Side-chain replacements in a minibinder for glycine cleavage system H protein

The target is the H protein of the glycine cleavage system from Actinomycetota, a lipoyl-bearing carrier of reaction intermediates.

Target sequence: METWAGCALPTDRFYDLVADVWVKIEDSVARVGMTDVAQTRMGRLVQLSWKSPGRRVERGRPLAVLESAKWVGPMISPLTGVIRENNRVSFDADVAVANRDPYELGWFYVIEYSGDAELSELVSGDAAVEYYRELIDREGIQCFRCAE

Starting binder, 94 residues: NSGYRFRTPMGRFLERIMRRMLRTLRSEELLQEFVENSPAFRDFRDRRNRERGEDGSDRELAKEFFILFLESLRDDYPEEEEDVNYVIDEIRAQ

A model of the two together, with the target as the first chain:
């Protein structure tokens, strides 16, 4: 996996640059999680809220409220749809799973999204890599996976 | 503050986020740091200012932003509705 200042930036998915989340389309549903930049800037998770399967969400509205030692704020949905699945079980076993492995084990939700129109609002992995590299350099970001 | 108690694990989570939200709203330095470190807030602010045709203060817009999270939590955790309403009232009073 390619890295830039320690930050993993996979190109096999889409990104919502404002929400700082990744979106991997799997057949007709979307798996979503936070980026390596997001987990680094937030720090180690302490606790979060969950939406249950079956709940509706709108793009731009909260999917979760996240707490770390140094931050509290929302995870913002990149897509309108219905929550098909959440990864609560994995976070119950290790709340820092998103810090340790943001792109594979640390996903947050699977969303059954409402049509394809909002996908045009997302940024392809290749274009997102260019954006994040510039952001990383400009702000002096160095990614790490906090295990504590 | 005095008298109110958060009884459940979710309630104690609500208490912690309330305290952090209040600290942010009560300190110009912390509010500026929040604004700088929250692209989601800045996007929210820009949309609200555009819709309203005027620039609101970051403090008042941050209160609105926090209340959106809290309302979402209330919808998701109806058994903690009393705790969430308490937090919303505390935020609004700022």
């Amino acid at each position: 996996m390619e890295t830039w200042a320690g930050c993993a930036l996979p190109t096999d998915r889409f990104y919502d640059l404002v929400a700082d989340v990744w979106v991997k389309i799997e057949d007709s549903v979307a798996r979503v999680g936070m980026t390596d930049v997001a987990q680094t800037r937030m720090g180690r998770l302490v606790q979060l809220s969950w939406k249950s399967p079956g709940r509706r969400v709108e793009r731009g509205r909260p999917l979760a409220v996240l707490e770390s030692a140094k931050w509290v704020g929302p995870m913002i949905s990149p897509l309108t749809g219905v929550i098909r699945e959440n990864n609560r079980v994995s976070f119950d076993a290790d709340v820092a799973v998103a810090n340790r492995d943001p792109y594979e084990l640390g996903w947050f939700y699977v969303i059954e999204y409402s049509g394809d129109a909002e996908l045009s609002e997302l940024v392809s992995g290749d274009a997102a890599v260019e954006y994040y590299r510039e952001l990383i350099d400009r702000e002096g970001i160095q990614c790490f996976r906090c295990a504590e | 503050n005095s008298g109110y108690r958060f009884r459940t694990p979710m309630g104690r989570f609500l208490e912690r986020i309330m305290r952090r939200m209040l600290r942010t709203l009560r300190s110009e330095e912390l509010l500026q740091e929040f604004v700088e470190n929250s692209p989601a807030f800045r996007d929210f602010r820009d949309r609200r200012n555009r819709e309203r045709g005027e620039d609101g203060s970051d403090r008042e817009l941050a209160k609105e932003f926090f209340i959106l999270f809290l309302e979402s939590l209330r919808d998701d955790y109806p058994e903690e509705e009393e705790d969430v309403n308490y937090v919303i009232d505390e935020i609004r009073a700022q």

The site on the target consists mostly of strands and loops. V65, V72, G73, P74 and I76 form a nonpolar patch, with W71 on an adjoining loop, while Q47, E67, K51 and R55 offer polar partners. The binder meets this surface mainly with helices 1 and 4. Every statement about binding here comes from scoring the interfaces of predicted structures, so neither structures nor outcomes are measured. Each design is made from, and compared with, the best so far, called the working design.

1. The binder replacements R16→K and F65→I together make the modelled interaction much weaker. In the starting binder, R16 on helix 1 hydrogen-bonds to target Q47 and forms a salt bridge with target E67, while F65 on helix 4 rests against target P74. The variant cannot be placed reliably, so its contacts are unknown, and neither replacement can be blamed alone.

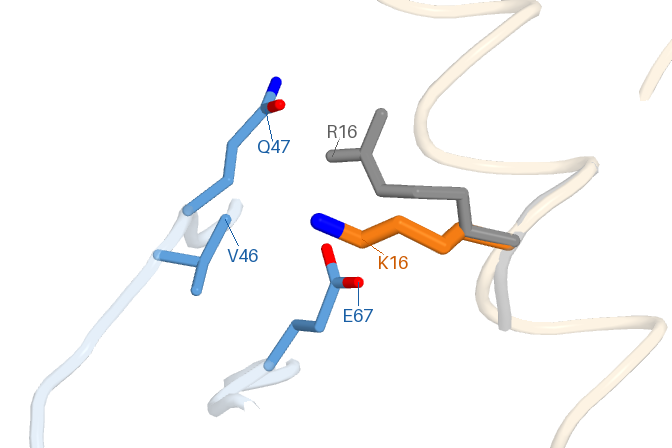
Binder R16→K laid onto the earlier pose, with the old side chain gray, the new one orange, and target V46, Q47 and E67 blue. Here and below, any dashes link polar atoms that lie close in one sampled model; only those that persist from model to model count as bonds in the text.

2. S72→L with D76→E, both on helix 4, gives a far poorer predicted binder. Leucine still touches target P62 but lacks serine's hydrogen bond to target K51. Aspartate pairs with target K51 and R55, whereas the longer glutamate pairs with K51 and R61. The binder also shifts, losing packing against target V18, E67 and P74, which may outweigh any local gain.

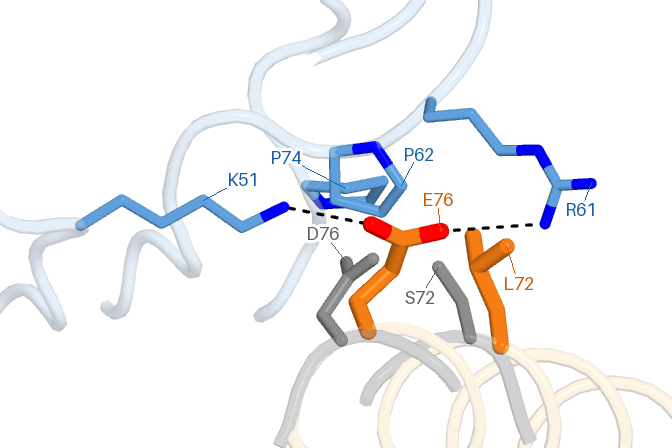
D76→E and S72→L, with the old binder laid onto the new pose, near target K51, R61, P62 and P74.

3. Combining F34→V and D76→H is predicted to impair binding severely. Binder F34, on helix 2, only grazes target V72, while D76 holds two salt bridges that histidine, lacking a negative charge, is unlikely to keep. No dependable pose emerges, and the two effects cannot be separated.

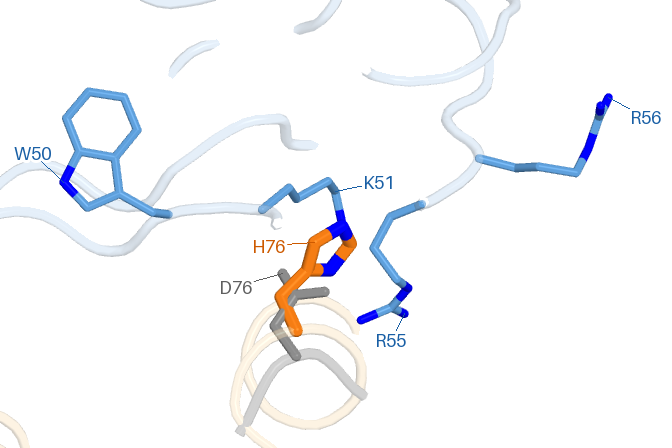
D76→H laid onto the earlier pose, beside target W50, K51, R55 and R56.

4. With L73→I alone, the modelled interaction gets much weaker. This helix 4 leucine lies against target V65, and the variant has no trustworthy placement. Isoleucine is the same size but branches nearer the backbone, which may suit either the helix or the contact less well.

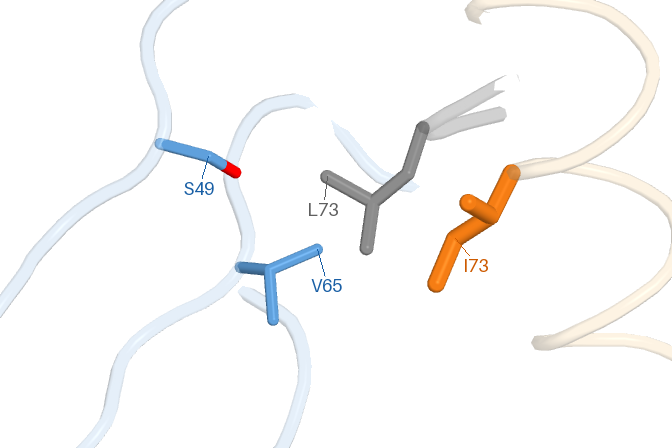
L73→I beside target S49 and V65.

5. D76→Q makes a much poorer predicted binder. Glutamine is longer than aspartate and has no charge to pair with target K51 and R55. The model finds no convincing pose, so this design shows that the position is sensitive without telling us whether length or charge matters more.

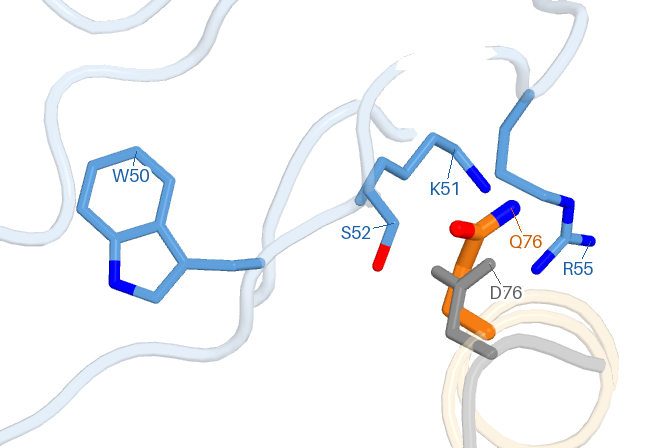
D76→Q laid onto the earlier pose, with target W50, K51, S52 and R55.

6. F65→L is predicted to impair binding greatly, and the starting binder remains the working design. The variant's position on the target is uncertain. Aromatic rings often stack well on proline, so a plausible reading is that leucine cannot reproduce the ring's fit against target P74.

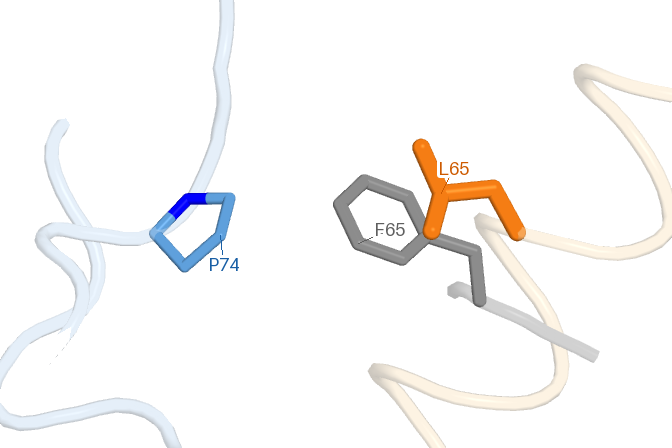
F65→L next to target P74.

7. A40→V with D75→E strengthens the modelled interaction, and both enter the working design. On helix 3, alanine scarcely reaches target V18 and I76, whereas valine packs against I76. Binder position 75, on helix 4, keeps its backbone hydrogen bond to target R55. The added nonpolar contact is a possible explanation, but neither replacement is tested alone.

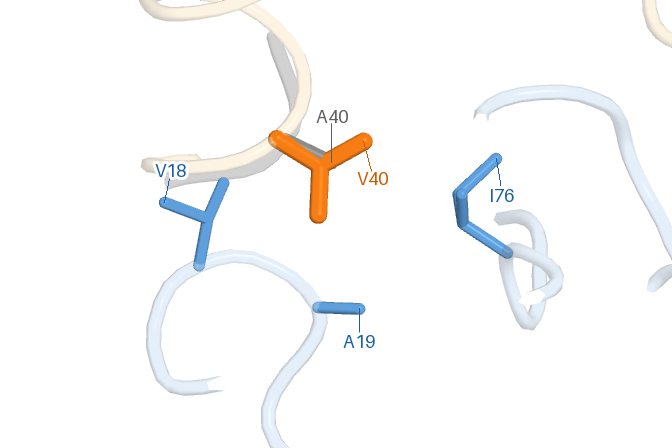
A40→V with target V18, A19 and I76.

8. F69→L yields a far better predicted binder and is carried forward. The helix 4 phenylalanine touches target V65, G73 and P74; leucine keeps only the last two, and binder E75 loses its backbone hydrogen bond to target R55. These losses do not explain the gain. Perhaps a less bulky side chain sits more comfortably against the strand.

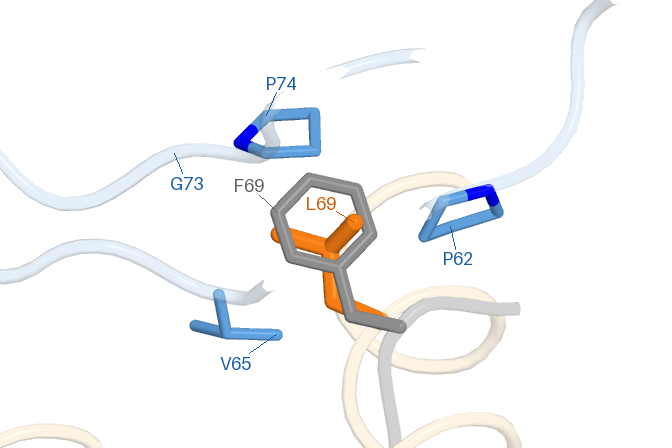
F69→L among target P62, V65, G73 and P74.

9. P9→R and F13→W, on helix 1, leave predicted binding about the same and are not kept. Binder position 9 makes no lasting contact with either side chain. Tryptophan retains phenylalanine's packing against target Q47, L48 and E67, reaches target S49 and hydrogen-bonds to E67. Additional contacts need not make a better design.

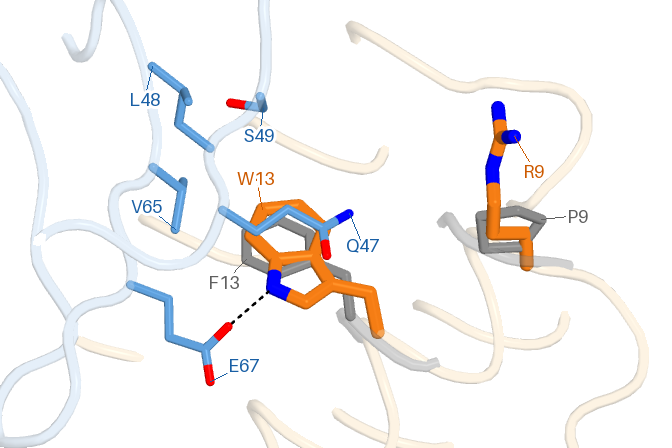
F13→W and P9→R, shown with target Q47, L48, S49, V65 and E67.

10. After R16→I and D76→Y, the modelled interaction is far weaker. The pair removes the charged partners of target E67, K51 and R55, and no reliable pose remains. Lost charge pairing or tyrosine's bulk could be responsible.

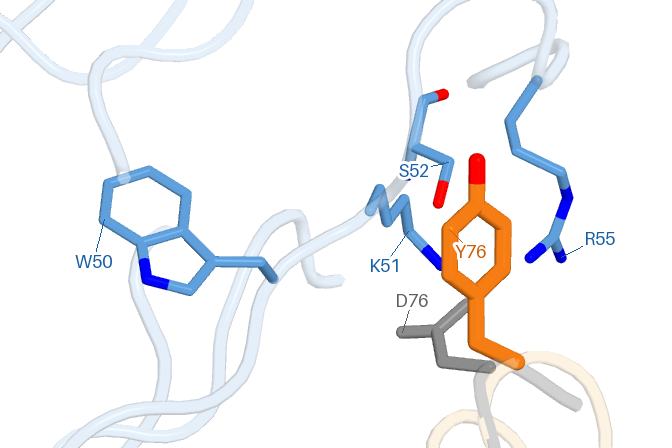
D76→Y laid onto the earlier pose, near target W50, K51, S52 and R55.

11. F13→V is predicted to impair binding. Where phenylalanine covers target Q47, L48 and E67, valine reaches only Q47, and binder R16 loses its hydrogen bond to that residue. Since tryptophan is tolerated, this position seems to need a broad side chain.

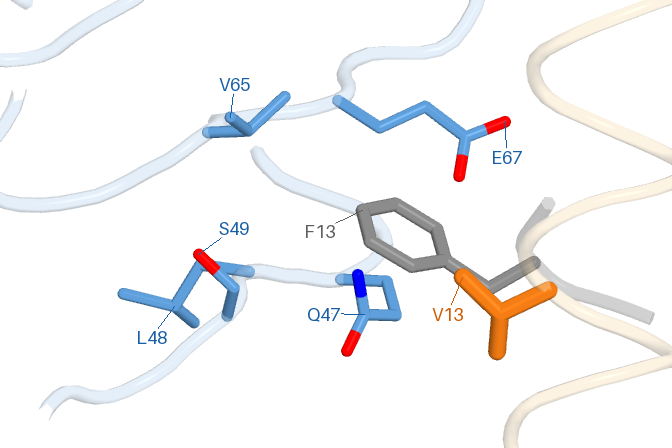
F13→V beside target Q47, L48, S49, V65 and E67.

12. R16→H with Y77→F makes little difference to the modelled interaction, so the working design stands. Histidine hardly reaches target Q47 and E67. In the binder's loop, phenylalanine gives up tyrosine's hydrogen bond to the backbone of target W50 and most of its contact with S49. A salt bridge from binder E75 to target R55 also goes. New packing, of binder I17 on target E67 and binder F66 on target V72, may compensate.

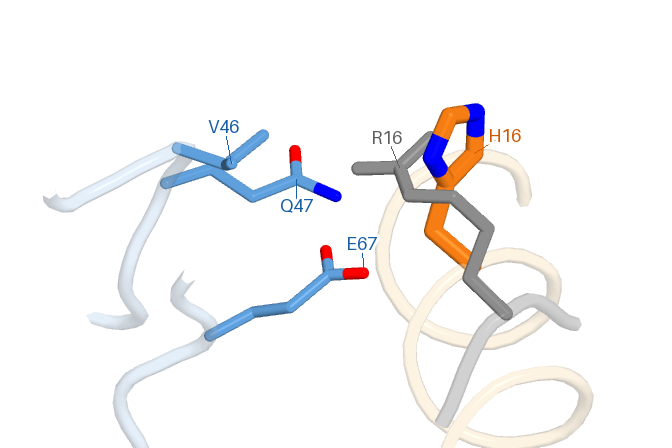
R16→H near target V46, Q47 and E67.

13. L69→M gives a comparable predicted binder and is not adopted. Methionine keeps the contacts with target G73 and P74 and adds V65, while binder E75 regains its backbone hydrogen bond to target R55. Phenylalanine touches the same residues as methionine, which suggests that a slimmer, nonaromatic shape is what counts.

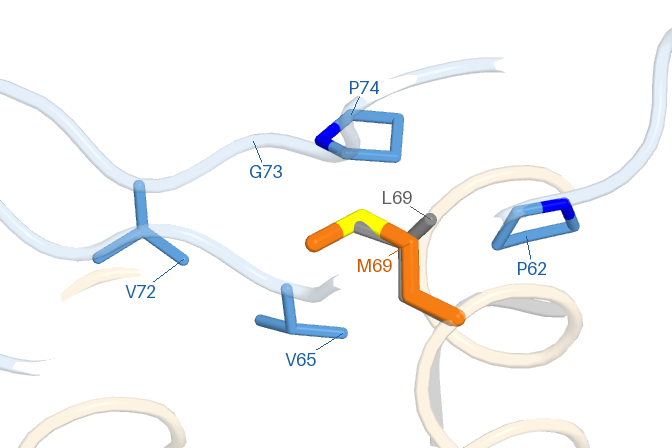
L69→M among target P62, V65, V72, G73 and P74.

14. R20→K and S38→F are predicted to improve binding, and both join the working design. On helix 1, arginine lies along target A69 to V72 and hydrogen-bonds to the A69 backbone. Lysine still touches A69 and V72, but bonds to the backbone of target S68 and forms a salt bridge with E67. At binder loop position 38, serine only brushes target W71, whereas phenylalanine packs against W71 and M42. Binder E33 also gains contacts with target K70 and W71, and binder I17 with target E67. The credit belongs to the pair.

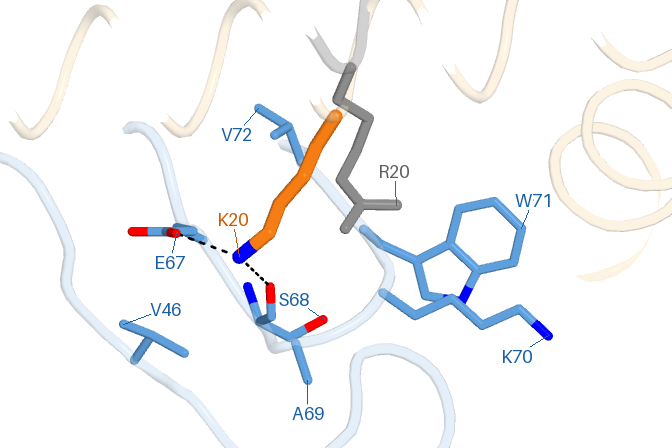
R20→K with target E67, S68, A69, K70, W71 and V72.

15. With E33→I and D76→S, predicted binding is essentially unchanged, and neither is retained. On helix 2, isoleucine stays against target W71 but loses glutamate's salt bridge to K70. Serine trades aspartate's salt bridges for a hydrogen bond to target K51, and binder V40 loses contact with target A19. Charge at binder position 76 thus appears dispensable in this setting; a short polar side chain may matter more.

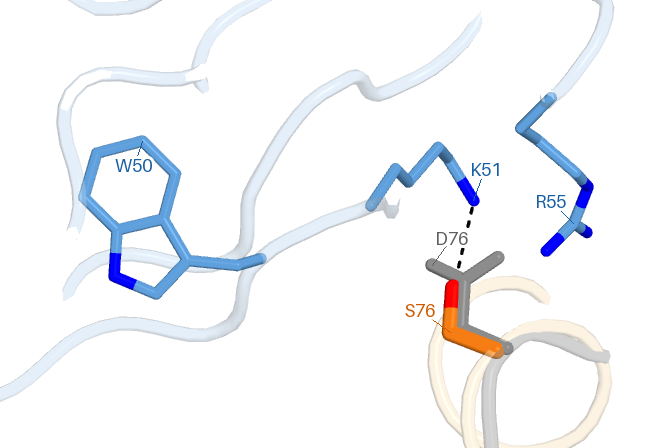
D76→S beside target W50, K51 and R55.

The best of the series is design 14, a far better predicted binder than the start, with a confidently modelled interface. It carries R20→K, S38→F, A40→V, F69→L and D75→E.

Final sequence: NSGYRFRTPMGRFLERIMRKMLRTLRSEELLQEFVENFPVFRDFRDRRNRERGEDGSDRELAKEFFILLLESLREDYPEEEEDVNYVIDEIRAQ

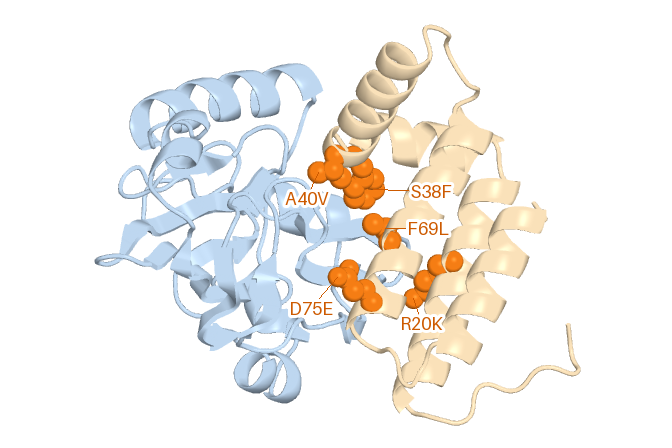
The final complex, with the target pale blue, the binder pale orange, and side chains that differ from the start as orange spheres.

Against this target, the predictions favor closely fitted nonpolar side chains on binder helix 4: phenylalanine at 65 against target P74, leucine or methionine at 69 over target G73 and P74, and leucine at 73 against target V65. They also favor a large aromatic residue at binder position 13, over target Q47 and L48, and a short polar one at 76, facing target K51. Binder V40 against target I76, K20 by target E67 and F38 against target M42 and W71 are supported only as parts of paired replacements. Binder R16 and Y77 supply polar contacts, though these can be traded for others.

The predictions disfavor valine at binder position 13, leucine at 65, phenylalanine at 69 and isoleucine at 73. Every design with a residue larger than aspartate at 76 also fares badly, although only glutamine is tested alone. At these positions, even a chemically similar side chain can greatly change predicted binding.